Design notes on a minibinder for a bdelloid lipocalin/fatty-acid binding domain protein

The target was a lipocalin/cytosolic fatty-acid binding domain-containing protein from Bdelloidea.

Target sequence: MSATSGIEKLQGTWEYVDGERFDDYMKEIGVGFALRQSAKLVKPKLIISQNGDRWGLKSESSLKSASYEFTPGTEFDETRLDGENIKSTIRFENDKWVHTMRDKNGKESTVTRWVDDQGQQQIEMKAGNVTARRWYKRAE

Starting binder sequence: EFEELLRIFKKHMKEQAENQPDFKDDPNGEEGIDKLMAMLADASEEEGIAFIKRLARRLGIKY

The two are predicted to dock like this:
Amino acid sequence: MSATSGIEKLQGTWEYVDGERFDDYMKEIGVGFALRQSAKLVKPKLIISQNGDRWGLKSESSLKSASYEFTPGTEFDETRLDGENIKSTIRFENDKWVHTMRDKNGKESTVTRWVDDQGQQQIEMKAGNVTARRWYKRAE
Amino acid sequence: EFEELLRIFKKHMKEQAENQPDFKDDPNGEEGIDKLMAMLADASEEEGIAFIKRLARRLGIKY
């Protein structure tokens, strides 16, 4: 209860609202054209949960569902939308979820999540010179 | 038939590749098409058909 940092506000169910430059980000990290067009049509629901020091994220849509679990600071294997296996580490810094990824070729990318003062989840995605955004609203 | 629709759609996507600069510059272009087809084959038939129609409309593909 009293461990109410800004990061714990990310827990719950989130509905997609909109985004910017998501295609550019996906292209930069190597997602192919067909999958990029497909991903732009999908409006996933996100479910973020915590059990002790173990956190989980589930992304659900009519086309595909994906999930992962992690302990902050501990590297884990993740399968990207396009099936690419990547190495991921998630750290909580300044009330933000900072998710760093490295693919098989060593290319790095970062996804940062936080809850803004309007109660929405803001997501910043960076790779190379590309910065993209997506944002979600809390579901009932 | 859903499997026949998938085969036809895949063929059209691959035929579009050489005429799309984004495909030509995309090292995972054809592999991405194959991965998309696999995901659609695992979806329900109703959802897969609806998604293919939406995607084809967005890309200007007729089938």
């Amino acid at each position: 209860m009293s461990a109410t940092s800004g990061i714990e506000k990310l827990q719950g169910t989130w509905e997609y609202v909109d985004g910017e430059r998501f295609d550019d980000y996906m292209k930069e990290i190597g997602v192919g054209f067909a999958l990029r067009q497909s991903a732009k049509l999908v409006k996933p629901k996100l479910i973020i949960s915590q059990n002790g020091d173990r956190w989980g994220l589930k992304s659900e849509s009519s086309l595909k569902s994906a999930s992962y679990e992690f302990t902050p600071g501990t590297e884990f294997d993740e399968t990207r939308l396009d099936g690419e296996n990547i190495k991921s580490t998630i750290r909580f810094e300044n009330d933000k979820w900072v998710h760093t990824m490295r693919d098989k070729n060593g290319k790095e990318s970062t996804v940062t999540r936080w809850v803004d003062d309007q109660g929405q989840q803001q997501i910043e995605m960076k790779a190379g010179n590309v910065t993209a955004r997506r944002w979600y609203k809390r579901a009932e | 038939e859903f499997e026949e629709l998938l085969r036809i759609f895949k063929k059209h996507m691959k035929e579009q590749a050489e005429n799309q600069p984004d495909f030509k510059d995309d090292p995972n272009g054809e592999e991405g098409i194959d991965k998309l087809m696999a995901m659609l084959a695992d979806a329900s038939e109703e959802e897969g058909i609806a998604f293919i129609k939406r995607l084809a409309r967005r890309l200007g593909i007729k089938y």

All structures here were computed rather than measured, so every effect on binding is a prediction.

The first variant paired I33→L in binder helix 3 with E47→K in helix 4. One would expect it to bind about as tightly as the starting design. Neither sequence settled into a reliable position on the target, so there were no contacts by which to judge the reshaped hydrophobic side chain or the reversed charge. The starting design remained the incumbent.

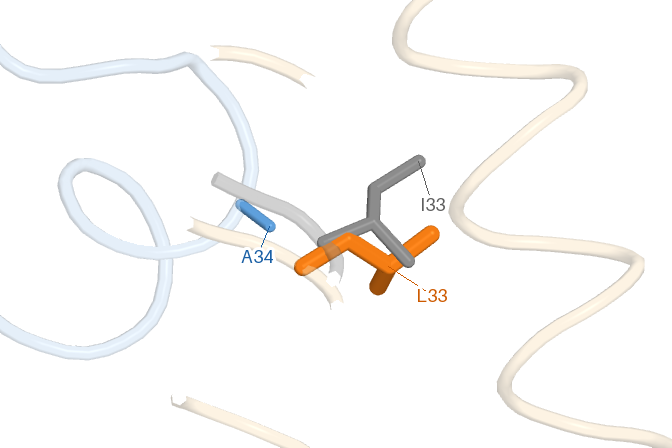
The I33→L swap near target A34, with the old side chain in gray, the new one in orange and target residues in blue. Here and below, any dashes link polar atoms that lie close in one sampled model; the description keeps to bonds found in a majority of the models.

Scored the M13→F variant, a swap in helix 1; predicted verdict strongly beneficial. With methionine the binder had no defined placement, whereas F13 rested against target A34. A rigid aromatic ring probably covered the small alanine and its nonpolar surroundings better than a flexible chain could, giving the binder an anchor. This variant became the incumbent.

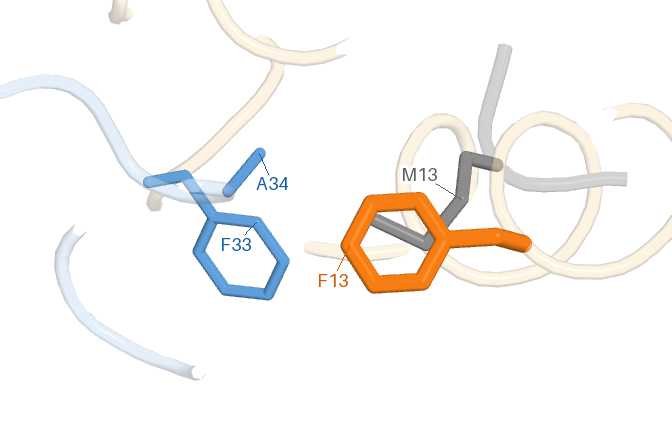
The M13→F swap beside target F33 and A34.

Binding-wise, the variant with K35→I and M39→L, both in helix 3, was predicted to be severely impaired. Binder K35 had lain along target L35 and hydrogen-bonded to the backbone of target D82, while M39 had met the target loop at L63 and K64. After the swaps the binding arrangement became uncertain. Isoleucine has no side-chain donor to replace the lysine's and leucine has less reach than methionine, but the pair did not reveal which mattered. Both were dropped.

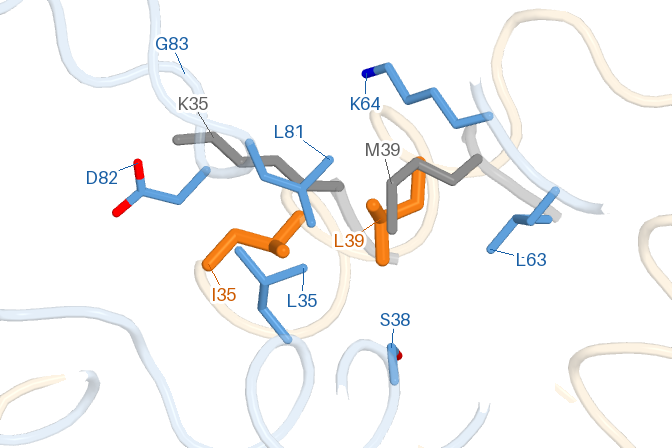
The M39→L and K35→I swaps among target residues including L35, L63, K64 and D82.

Next came D25→E in helix 2 with E30→D in helix 3. One would expect this variant to bind more tightly than the incumbent. D25 had made no lasting contact, but E25, longer by a methylene, formed a salt bridge with target K27. Position 30 engaged nothing consistently in either form. The added reach was the likelier explanation, though neither swap was tried alone. Both were carried forward.

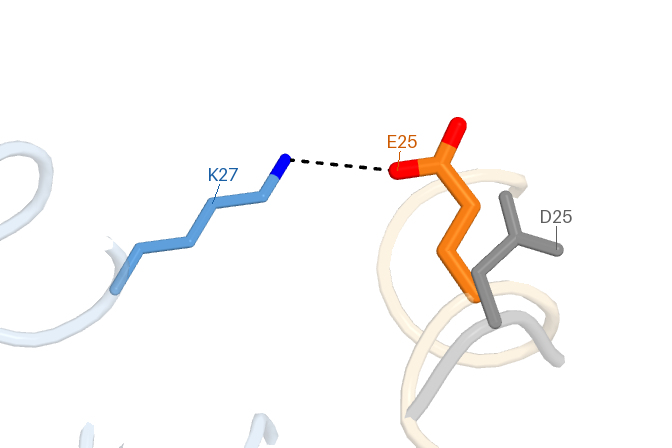
The D25→E swap beside target K27.

Scored the variant with E25→W in helix 2 and R54→V in helix 4; predicted verdict strongly detrimental. E25 had paired with target K27, and R54 had leaned on target L41 while hydrogen-bonding to its backbone. The variant could not be placed reliably. Tryptophan lacks the charge for the salt bridge, and valine lacks both the length and the donor groups of arginine, so either loss could have contributed. The incumbent stayed.

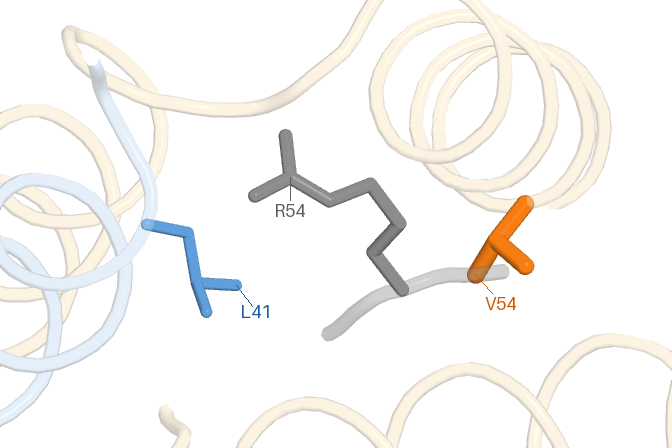
The R54→V swap near target L41, with the variant laid onto the earlier design's pose.

Binding-wise, the H12→Q variant, altered in helix 1, was predicted to be impaired. Neither histidine nor glutamine touched the target consistently, yet binder L36 lost its contact with target A34. The swap may have shifted how the binder's helices sat together, but the contacts at position 12 offered no explanation. It was not kept.

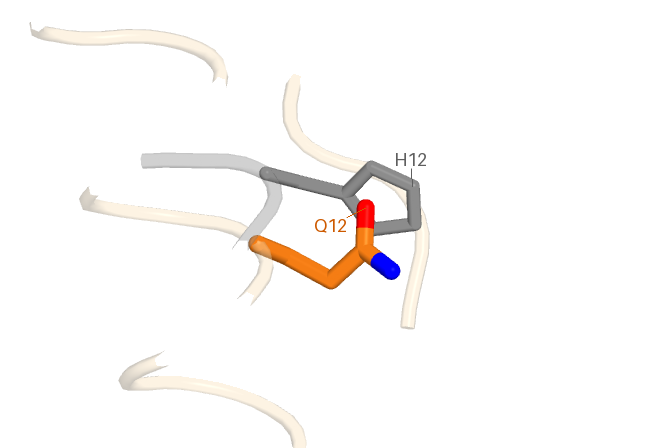
The H12→Q swap, with no target residue close enough to be drawn.

The next variant combined M39→Y in helix 3 with F51→Y in helix 4. One would expect it to bind far more weakly than the incumbent. M39 had touched target L63 and K64, and F51 had nestled among target S38, L41, V42 and L63. With the tyrosines, no dependable arrangement emerged. A hydroxyl at 51 may have been hard to bury in that mostly nonpolar patch, or the ring at 39 may have been too bulky. Both swaps were discarded.

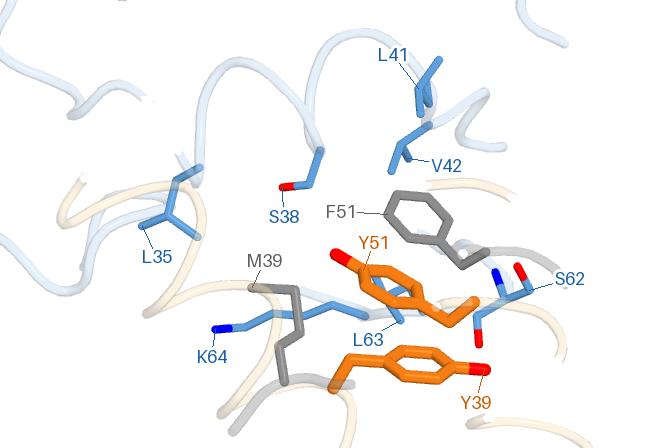
The F51→Y and M39→Y swaps near target residues including L41, V42, L63 and K64, with the variant laid onto the earlier design's pose.

Scored the variant with D22→E in helix 2 and E47→S in helix 4; predicted verdict strongly detrimental. Like D22, E22 formed salt bridges with target K27 and R36 and sat near the like-charged target D23, but it no longer touched target F33. The short S47 only grazed target S62, where glutamate had rested. Binder F13, which in the incumbent also reached F33, lost that contact, and E25 lost its bridge to K27. Preserving the charge at 22 had not preserved the surrounding fit, although the serine might have shared the blame. The incumbent was retained.

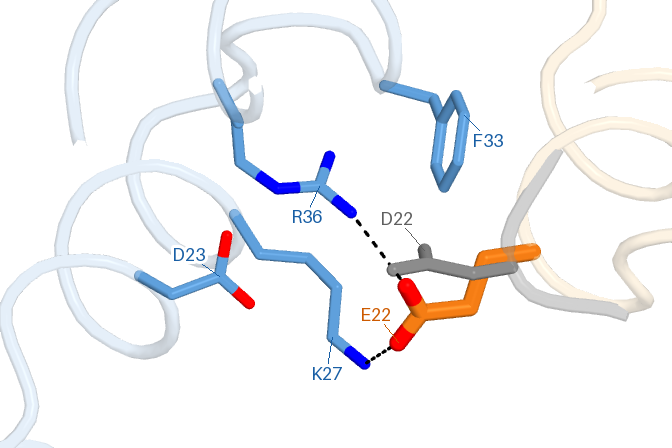
The D22→E swap among target D23, K27, F33 and R36.

Binding-wise, the variant with F23→E in helix 2 and L55→V in helix 4 was predicted to be heavily impaired. F23 had sat against target F33, and L55 against target Q37 and L41. The variant had no well-defined position. A carboxylate is a poor partner for a phenyl face and valine reaches less far than leucine, so hydrophobic contact plausibly suffered at both sites. Neither swap was kept.

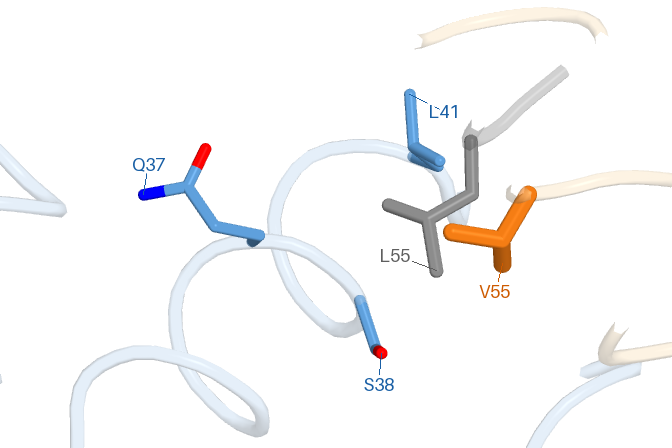
The L55→V swap near target Q37, S38 and L41.

F51→M and R58→K, both in helix 4, were tried together. One would expect the variant to bind much more weakly than the incumbent. M51 kept target L41 and L63 but gave up the ring's contacts with S38 and V42. K58, like the arginine, touched L41 and lay near the positive target K40, and it added Q37. Elsewhere, binder L36 gained target L35, L55 gained S38, and R54 traded its hydrogen bond to the L41 backbone for one to S62. F13 came away from target F33, and E25 from K27. This suggested that the binder had shifted, perhaps because methionine filled the site less well. The incumbent stayed.

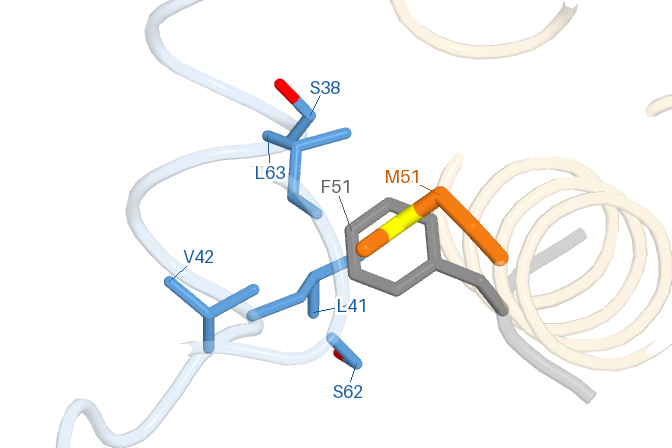
The F51→M swap among target S38, L41, V42, S62 and L63.

Scored the variant with E15→K in helix 1 and E46→K in helix 4; predicted verdict beneficial. Neither position held a persistent contact before or after, so the interface did not explain the gain. Turning acids into bases may have improved the charge balance of a glutamate-rich binder. Both swaps entered the incumbent.

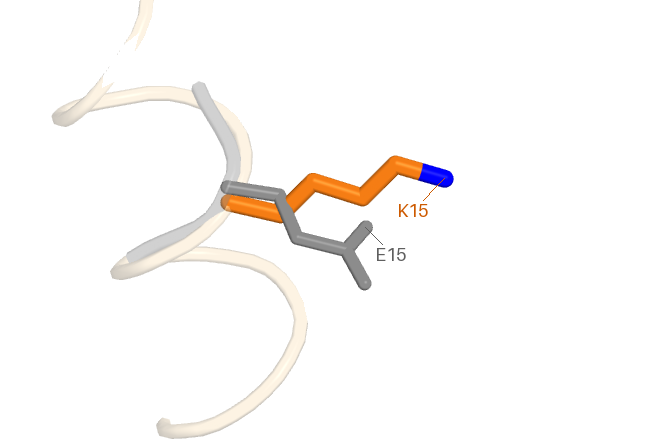
The E15→K swap, with no target residue near enough to be drawn.

Binding-wise, the variant with F13→L in helix 1 and R58→Q in helix 4 was predicted to be greatly impaired. F13 had covered target F33 and A34, whereas L13 reached only A34. Q58 kept L41, removed the like-charge pairing with target K40, and hydrogen-bonded to the side chain and backbone of target Q37. Binder D22 moved away from target D23 and against K27, K35 settled against D82, and L36 reached S38. However, binder D22 and F23 both lost target F33. Uncovering that ring probably outweighed the new contacts, though the swaps were not separated. Both were dropped.

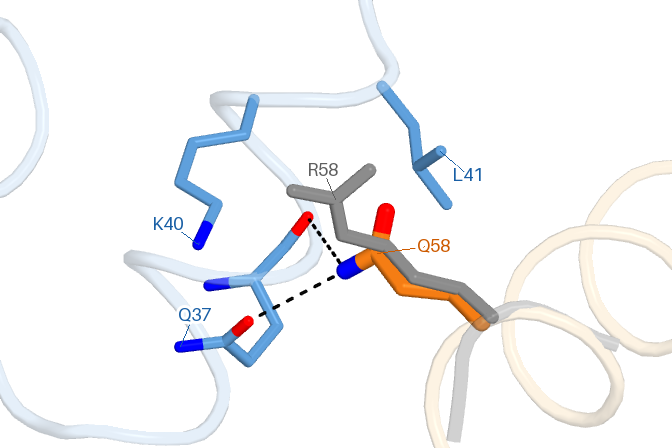
The R58→Q swap beside target Q37, K40 and L41.

The following variant carried K35→R and L36→F in helix 3. One would expect it to bind far more weakly than the incumbent. R35 kept the hydrogen bond to the backbone of target D82 but lost the lysine's contact with target L35. F36 spread from target A34, the leucine's partner, onto L35 and S38. The larger side chains may have crowded this stretch, so touching more of the target need not have meant fitting it better. The incumbent was unchanged.

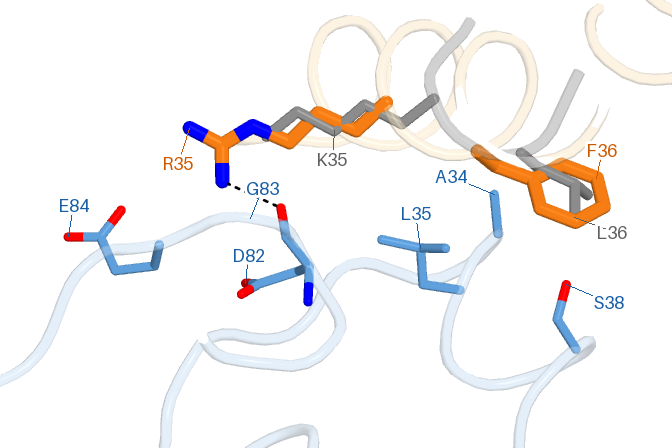
The L36→F and K35→R swaps near target residues including A34, L35, S38 and D82.

Scored M39→L on its own, in helix 3; predicted verdict inconsequential. Leucine kept the methionine's contact with target K64 and let go of L63, apparently at little cost. This pointed to K35→I as the more damaging half of the earlier pair, although the background had since changed. The incumbent kept M39.

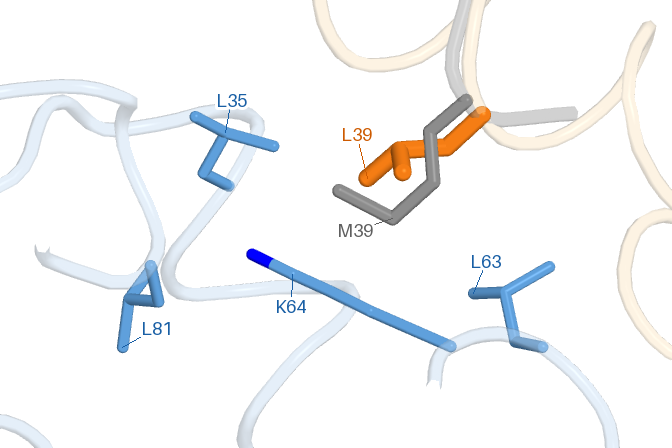
The M39→L swap near target L35, L63, K64 and L81.

Binding-wise, the variant with F13→R in helix 1 and K35→L in helix 3 was predicted to be severely impaired. F13 had lain on target F33 and A34, and K35 had linked target L35 with the D82 backbone. The modelled placement was no longer trustworthy. Arginine brought a charge to a nonpolar patch and leucine removed a hydrogen-bond donor, either of which could have been costly. Neither was carried forward.

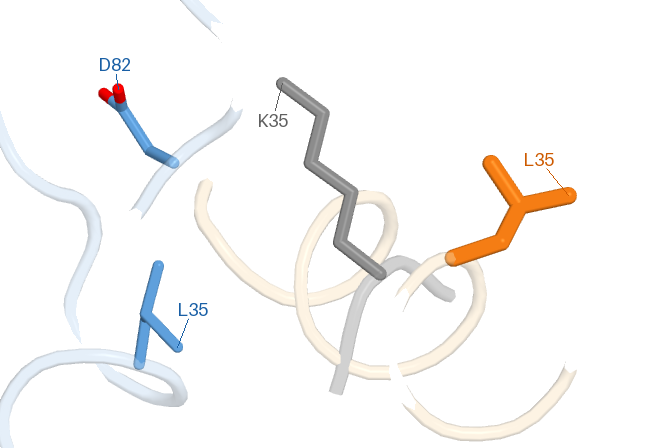
The K35→L swap near target L35 and D82.

H12→Q was then paired with Q16→F, both in helix 1. One would expect this variant to bind more tightly than the incumbent. Position 12 again stayed out of regular contact. Q16 had also been idle, but F16 met target F33, joining binder F13 and F23 around that ring. Since H12→Q alone had been unfavorable in an earlier background, the added aromatic contact was the probable source of the gain. This variant became the incumbent.

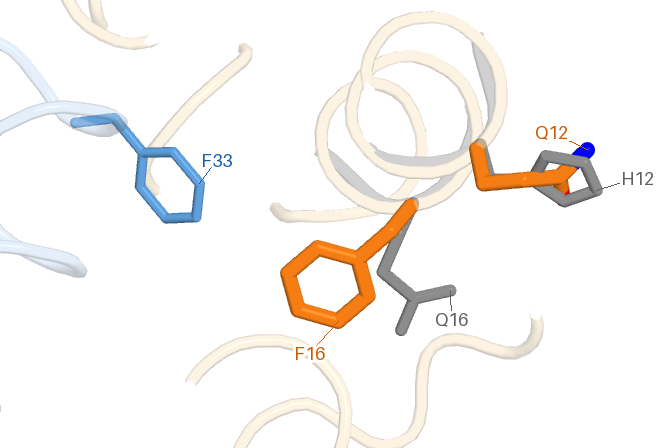
The Q16→F and H12→Q swaps, shown with target F33.

Scored the A43→M variant, a swap in the loop between helices 3 and 4; predicted verdict strongly detrimental. Alanine had only brushed target L63, and methionine made fuller contact with it. But binder M39 lost target K64 and picked up L35, while E47 lost target S62. The extra bulk seemed to have pushed its neighbors off the target loop. A43 was retained.

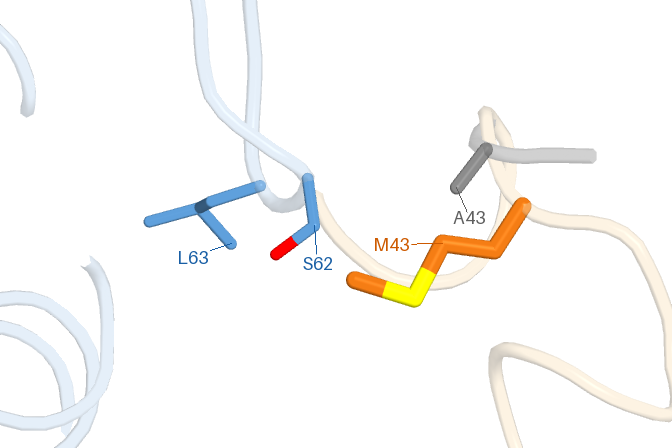
The A43→M swap beside target S62 and L63.

Binding-wise, M39→L in helix 3, now tried in the newer incumbent, was predicted to leave things essentially unchanged. Leucine again held target K64 and lost L63, while binder R54 gained contact with the side chain of target L41. The site appeared to accept either medium-sized hydrophobic residue, and the incumbent stayed.

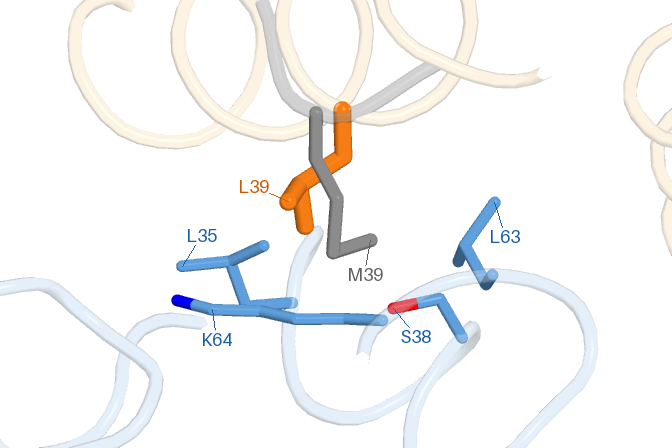
The M39→L swap near target L35, S38, L63 and K64.

The best design overall carried H12→Q, M13→F, E15→K, Q16→F, D25→E, E30→D and E46→K. It was predicted to bind far better than the starting design, with a confidently modelled interface.

Final binder sequence: EFEELLRIFKKQFKKFAENQPDFKEDPNGDEGIDKLMAMLADASEKEGIAFIKRLARRLGIKY

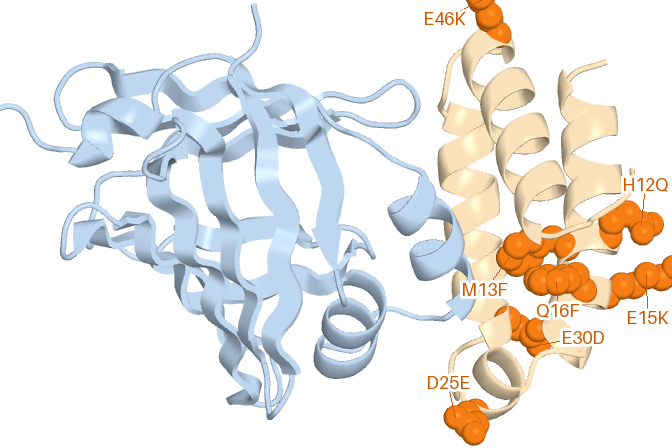
The final complex, with the target in pale blue, the binder in pale orange and the side chains that differ from the start as orange spheres.

The predictions favored a binder that enclosed the target's helical F33 and A34 with aromatic side chains. Binder F13 had the clearest support, and F16 and F23 also met F33, helped by A17, Q20 and D22, while L36 covered A34. Around this patch, the models favored a short acid at binder 22 for target K27 and R36 and a longer one at 25 for K27. Binder D26 touched target G32 and hydrogen-bonded to the F33 backbone.

A second patch appeared to want phenylalanine at binder 51, against target S38, L41, V42 and L63, with leucines at 55 and 59 along Q37 and at 40 against L63. Binder K35 and R54 supplied long side chains able to hydrogen-bond to the backbones of target D82 and L41, and R58 lay on L41 despite the nearby K40. At the target's S62 to K64 loop, the preferred designs had methionine or leucine at binder 39, a small residue at 43 and glutamate at 47.

The predictions argued against added bulk at binder 43 and, less certainly because those swaps came in pairs, at 36 and 39. With the same caveat, they disfavored replacing the phenylalanines at 13, 23 or 51, shortening L55, or removing the hydrogen-bond donors at 35 and 54. New contacts were generally no help when they came at the expense of the existing fit around target F33 or the S62 to K64 loop.